The target is a DUF1993 domain-containing protein from an Acetobacteraceae bacterium.

Target sequence: MSMSMYQASVPLFTQLLGGMKGTLAKAKAHAEAKNIEASALLEDRLFPDMFKLSRQVQQATDMACGVARLAGVDVPSLPTAAASFDDMIVRVDAALAFLGGLKAGQIDGSEAKDVTITLRAGPRSFTGQNYLMTWLIPHTTFHITTAYNTLRHRGVEIGKRDFLG

Starting nanobody, numbered sequentially along the chain: QVQLVESGGGLVQPGRSLRLSCAASGYPLSYFDMAWYRQAPGKQRELVASITYDGDTYYADSVKGRFTISRDNGKNTVYLQMNSLKPEDTAVYYCNVIEDEYWGQGTQVTVSS

Co-folded model of the target and the binder:
Amino acid sequence: MSMSMYQASVPLFTQLLGGMKGTLAKAKAHAEAKNIEASALLEDRLFPDMFKLSRQVQQATDMACGVARLAGVDVPSLPTAAASFDDMIVRVDAALAFLGGLKAGQIDGSEAKDVTITLRAGPRSFTGQNYLMTWLIPHTTFHITTAYNTLRHRGVEIGKRDFLG
Amino acid sequence: QVQLVESGGGLVQPGRSLRLSCAASGYPLSYFDMAWYRQAPGKQRELVASITYDGDTYYADSVKGRFTISRDNGKNTVYLQMNSLKPEDTAVYYCNVIEDEYWGQGTQVTVSS
């Protein structure tokens, strides 16, 4: 049985971002309970050449909202504040609101659509199917997983069920 | 778009120094966390040093104390000062923005007597 482009994108990203929102909320509560400065977590990295936690959240939300290119709508401008867990949650909620406004009819049928994105090294083109399956899903999952791991490594009480939403 | 060009490699004798440069065009490097990597023949690319946009540095154990990463935002350039070079430092050296998947040509460093 084949799966729709909409069903392979919006519900998946909605679930994963919802999970990340929950883990950020638990991280906020953890920091407050233990008198940890939010920056100590938000600026933490799993390794020196990986993005800090706040940037992992930014990348995850940006990648999920890249589904806009399949839907033929503008990629949304998400809130840019990044100093607190509340800022991160506001950004995730904006991404979730954007995804919630998309309809299956905007995305289904995009398998062969030409999608071009601008990268630091120049433009890169995909079919809609390859854009979703080889770019959006792997990047979104990578950044959400890395955000989870950064927090878990620092002792926030979260598990697989939190990640899955 | 940002273009990164590595330069400053060459053939040097053990114990000597080289300074590698990573010059950018198209956008200020001041917004980016940057790193130097190296790849010897038949080996995986490895992180050598990194510098965050606000100046925090990291060094791999194999180069700590000998190499220094620095940035000059006025020249839109990141440097790797390599002192006390050893034959084991022979590799192609690459600079990149942290977590970027696109690599330039790099610059060859060869340390041999």

All structures here are computed, and every effect on binding is judged from those models rather than measured.

Q: What does E99N, in the binder's CDR3, do to the starting design?

A: The variant scores far below it. The binder's Glu99 packs against the target's Met50 and Phe51, and hydrogen-bonds to Gln56 and the Phe51 backbone. With asparagine, the complex cannot be modelled reliably. Shorter and uncharged, it probably cannot reach and satisfy the same partners.

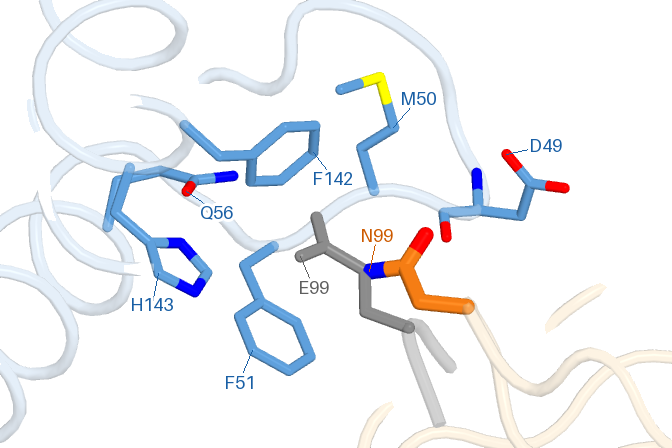
E99N beside target Met50, Phe51 and Gln56, with the old side chain in gray, the new one in orange and target residues in blue. In every panel, a dashed line is a polar contact in that particular model; the text counts only contacts that most of the models share.

Q: How does I98G, one position earlier, fare?

A: It is predicted to be strongly deleterious. The binder's Ile98 rests on target Asp49, Met50 and Phe51, and the glycine variant finds no dependable placement. Removing the side chain likely leaves a gap over this patch and makes the loop more flexible.

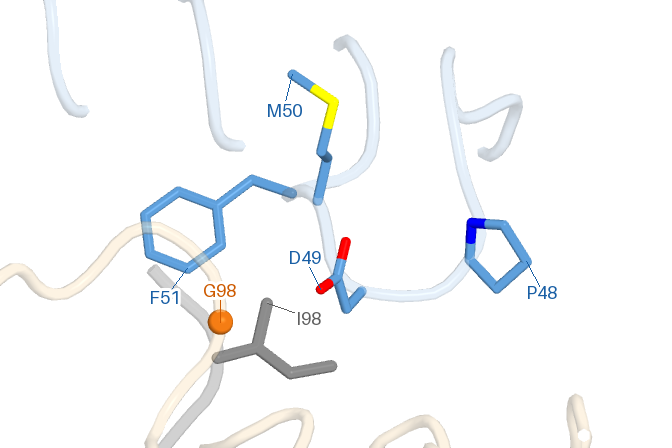
I98G next to target Asp49, Met50 and Phe51.

Q: What happens with E99G?

A: This variant comes out far behind the start in the prediction, and its position on the target is uncertain. Glycine has neither the carbon stem that packs on the target's Met50 and Phe51 nor a carboxylate to accept hydrogen bonds, so either loss could matter.

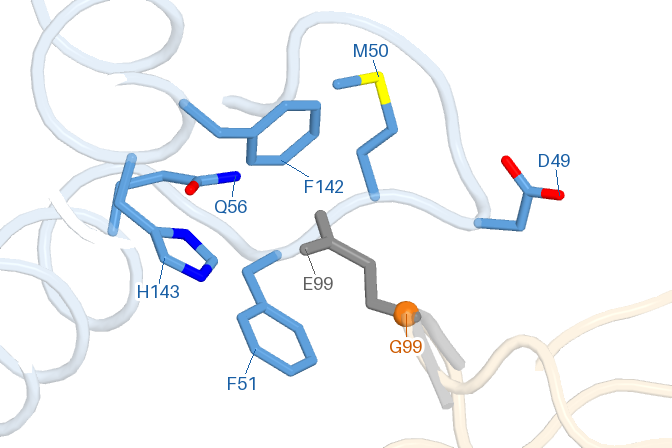
E99G with target Met50, Phe51 and Gln56 in view.

Q: What if binder position 98 takes arginine, I98R?

A: The calculation strongly disfavors it and settles on no clear binding mode. Arginine might seem a natural partner for the target's Asp49, but isoleucine also covers the nonpolar Met50 and Phe51. A long, charged side chain is probably a poor substitute for that compact shape.

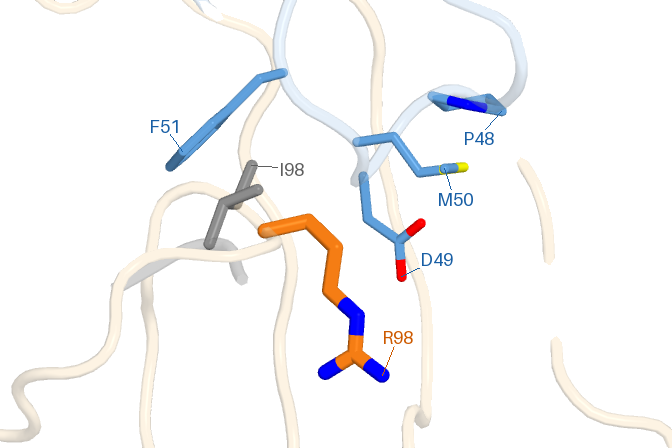
I98R facing target Asp49, Met50 and Phe51.

Q: What is the effect of M34S in CDR1?

A: It scores far below the start, with no trustworthy model of the complex. The binder's Met34 makes no steady contact with the target, so contacts do not explain this. The residue usually points into a nanobody's core, and a small polar serine may undermine support for the loops, including neighbouring Asp33, which forms a salt bridge with target Arg45.

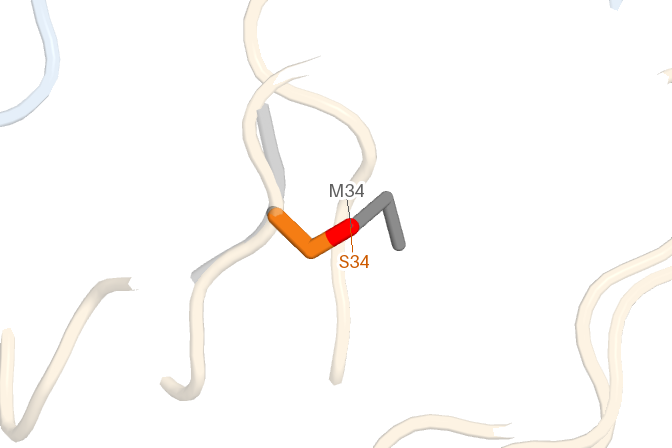
M34S laid onto the earlier design's pose, with no target residue near enough to draw.

Q: How does Y58W in CDR2 compare with the start?

A: It comes out ahead in the prediction and becomes the current lead. The binder's Trp58 packs on target Phe47 and Pro48, just as tyrosine does. Since the partners are unchanged, the gain plausibly comes from the broader indole ring covering them better. Aromatic faces tend to pack well against both phenylalanine and proline.

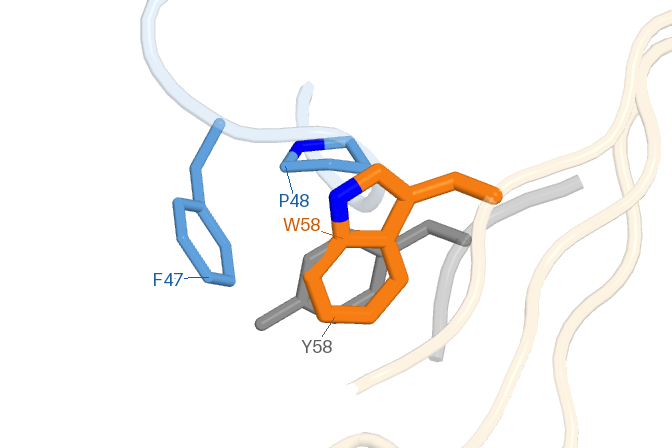
Y58W alongside target Phe47 and Pro48.

Q: With Trp58 in place, what does N96Y, at the base of CDR3, do?

A: The variant falls far below the current lead in the prediction. The binder's Asn96 hydrogen-bonds to target Arg120, whereas tyrosine leaves the docking unresolved. Tyrosine can also hydrogen-bond, but its hydroxyl sits at the end of a bulky ring that may not fit here.

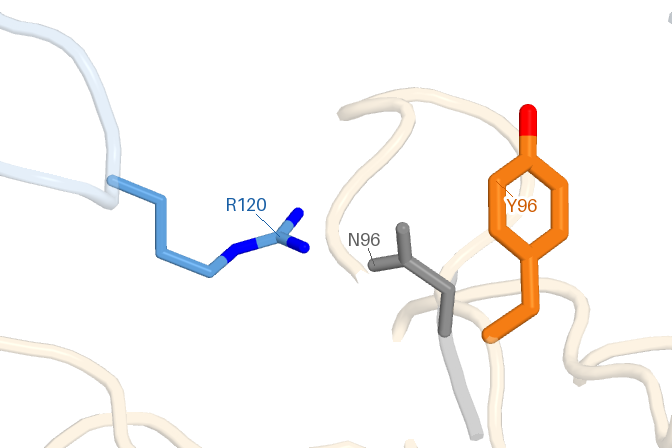
N96Y near target Arg120.

Q: And if tyrosine goes at binder position 99, E99Y?

A: The change is predicted to be highly deleterious, and no convincing complex emerges. A ring could in principle pack on the target's Met50 and Phe51. However, it probably cannot do so while reproducing glutamate's hydrogen bonds to Gln56 and the Phe51 backbone.

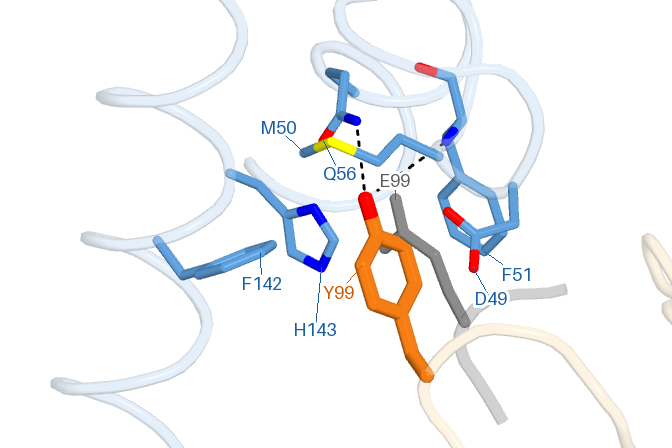
E99Y close to target Met50, Phe51 and Gln56.

Q: What follows from W58M?

A: This variant scores far below the current lead and cannot be positioned with confidence. Methionine is hydrophobic, but it is flexible and lacks the flat face that tyrosine and tryptophan present to target Phe47 and Pro48. The comparison suggests that this patch calls for an aromatic ring.

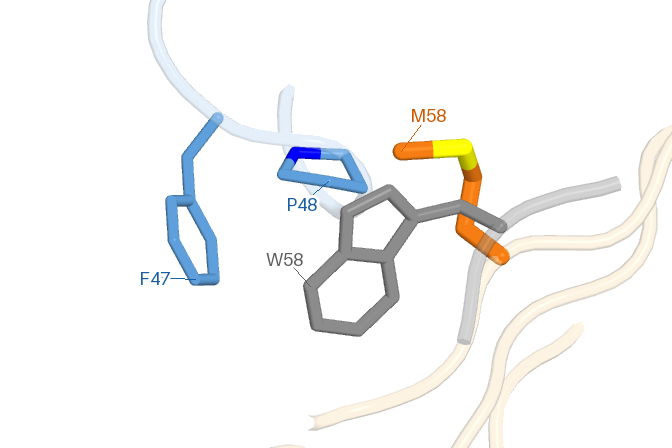
W58M beside target Phe47 and Pro48.

Q: How does histidine perform at binder position 99, E99H?

A: It is heavily disfavored by the calculation, leaving the binding mode in doubt. Histidine can accept a hydrogen bond, but it lacks glutamate's negative charge and flexible reach. The site formed by target Met50, Phe51 and Gln56 appears to need more than polarity alone.

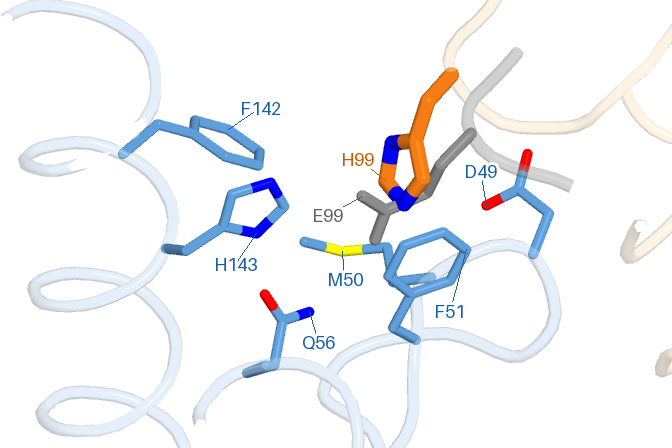
E99H shown with target Met50, Phe51 and Gln56.

Q: What does V97Q in CDR3 bring?

A: It is predicted to be beneficial and joins Trp58 in the current lead. The binder's Val97 has no steady target contact, and Gln97 only grazes target Arg120. Meanwhile, binder Gln1 stops packing on target Gly122, and binder Asp100 stops packing on Arg120 while keeping its salt bridge to it. These contacts do not account for the gain, though glutamine may suit the loop's shape or polar surroundings.

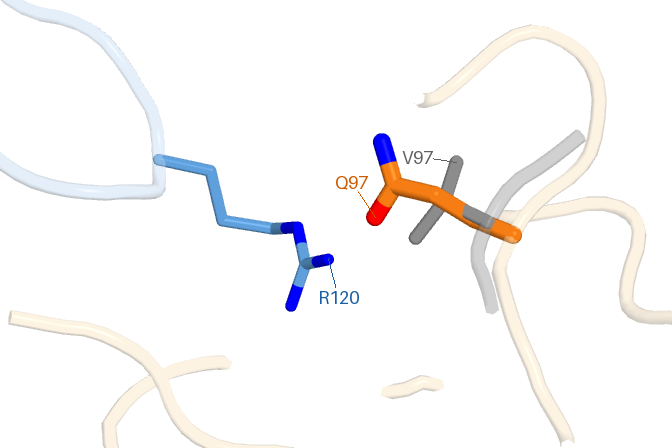
V97Q in the vicinity of target Arg120.

Q: Further along that loop, what about D100Q?

A: The variant comes out far behind the current lead in the prediction. The binder's Asp100 forms a salt bridge with target Arg120, whereas neutral Gln100 simply packs against it. Binder Gln97 gains a hydrogen bond to that arginine, and binder Leu4 loses its packing there. The new bond apparently cannot make up for the losses, of which the charge pair is likely the main one.

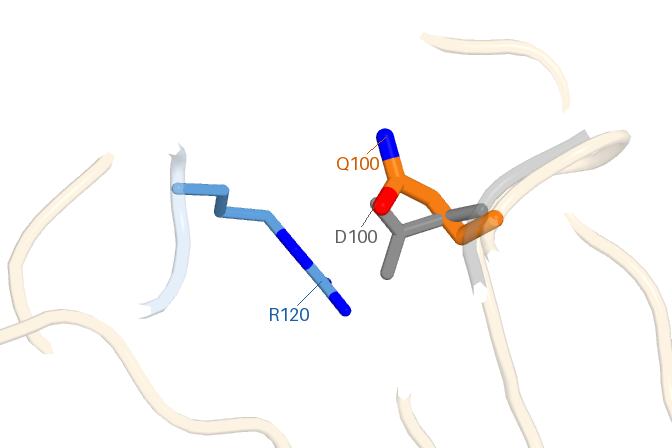
D100Q next to target Arg120.

Q: What is the result of Y53P in CDR2?

A: The calculation favors it, so Pro53 is carried forward with Trp58 and Gln97. The binder's Tyr53 just brushes target Lys52, and proline makes no lasting target contact. Elsewhere, binder Val2 gains a backbone hydrogen bond to target Arg120. Proline restricts the backbone and may steady CDR2 or subtly shift the docking, but the local contacts give no clear reason for the improvement.

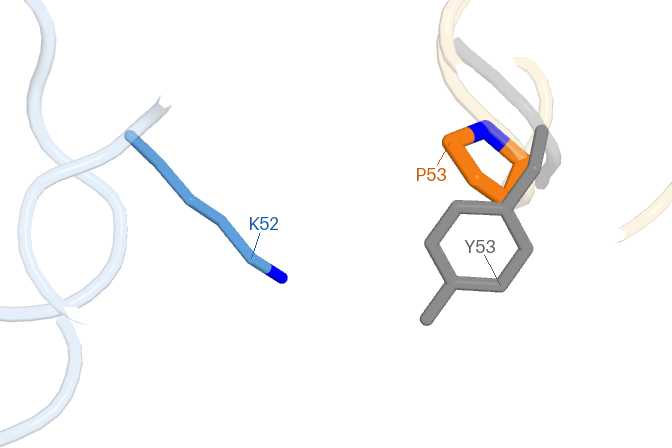
Y53P with target Lys52 in view.

Q: How does N96Y behave now that Gln97 and Pro53 are present?

A: It again scores far below the current lead. The binder's Asn96 still hydrogen-bonds to target Arg120 in the lead, and the tyrosine variant has no reliable placement. The apparent need for a small polar side chain survives the change next door.

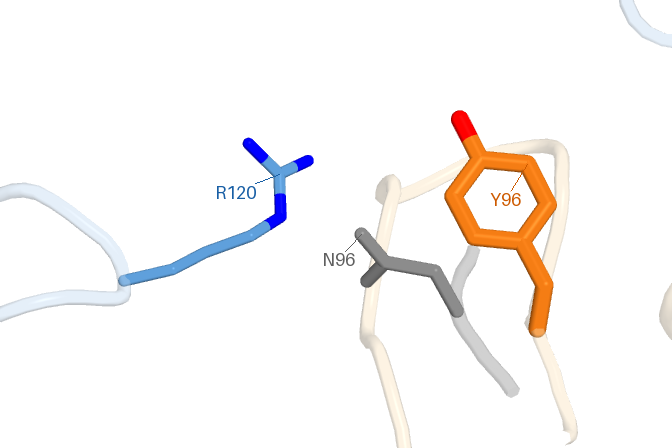
N96Y beside target Arg120.

Q: What does E99G do in this background?

A: Once more it is predicted to be strongly deleterious, with the complex poorly defined. Glycine gives up the side chain that lies on target Met50 and Phe51 and bonds to Gln56. The gains made elsewhere do not seem to compensate.

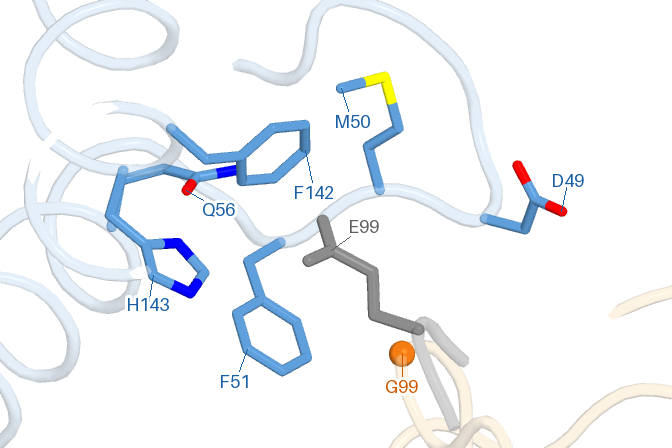
E99G near target Met50, Phe51 and Gln56.

Q: What happens when isoleucine is swapped for its isomer, I98L?

A: The variant comes out far behind in the prediction, without a credible binding mode. Leucine matches isoleucine in size and hydrophobicity, but branches one carbon farther from the backbone. Together with glycine and arginine, this suggests that binder position 98 needs isoleucine's particular shape, either to fit target Asp49, Met50 and Phe51 or to hold the loop in place.

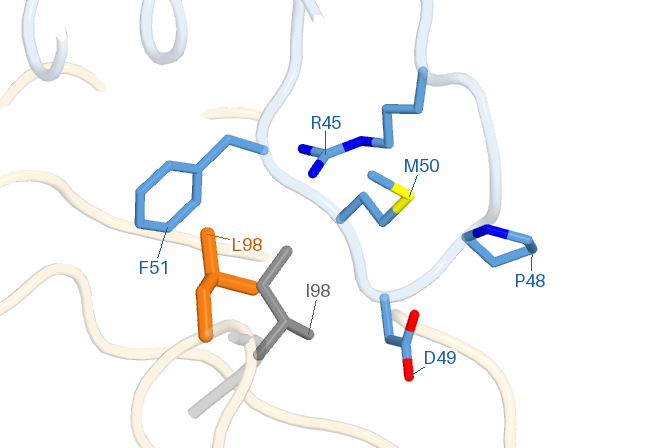
I98L against target Asp49, Met50 and Phe51.

The best design overall carries Y53P, Y58W and V97Q. It scores far above the start, and its interface is predicted with confidence.

Final sequence: QVQLVESGGGLVQPGRSLRLSCAASGYPLSYFDMAWYRQAPGKQRELVASITPDGDTWYADSVKGRFTISRDNGKNTVYLQMNSLKPEDTAVYYCNQIEDEYWGQGTQVTVSS

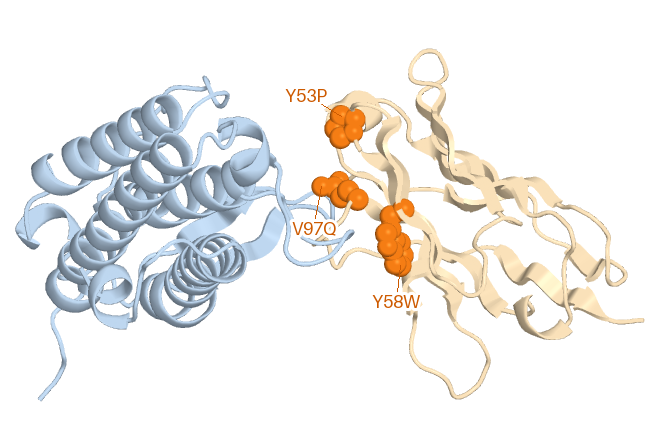
The whole final complex, with the target in pale blue, the binder in pale orange and the changed side chains as orange spheres.

The predictions favor a binder that grips two loop regions of this target. Along the stretch from Arg45 to Phe51, they prefer an aromatic at binder position 58, tryptophan over tyrosine, on target Phe47 and Pro48. They also want isoleucine at 98 over target Asp49, Met50 and Phe51, and glutamate at 99 reaching the target's Phe51 backbone and helical Gln56. Binder Asp33, Tyr37 and Leu47 add modelled contacts here, but were not varied.

At the target's Arg120, the predictions favor a small hydrogen-bonding asparagine at binder position 96 and a negative charge at 100, with binder Val2, Leu4, Tyr27 and Tyr102 packing against the arginine. Positions with little direct contact offer room for gains, as Pro53 and Gln97 show, although serine in place of Met34 is costly. The calculations argue against losing the ring at 58, adding bulk at 96, neutralizing 100, or replacing Ile98 or Glu99, even with a similar residue.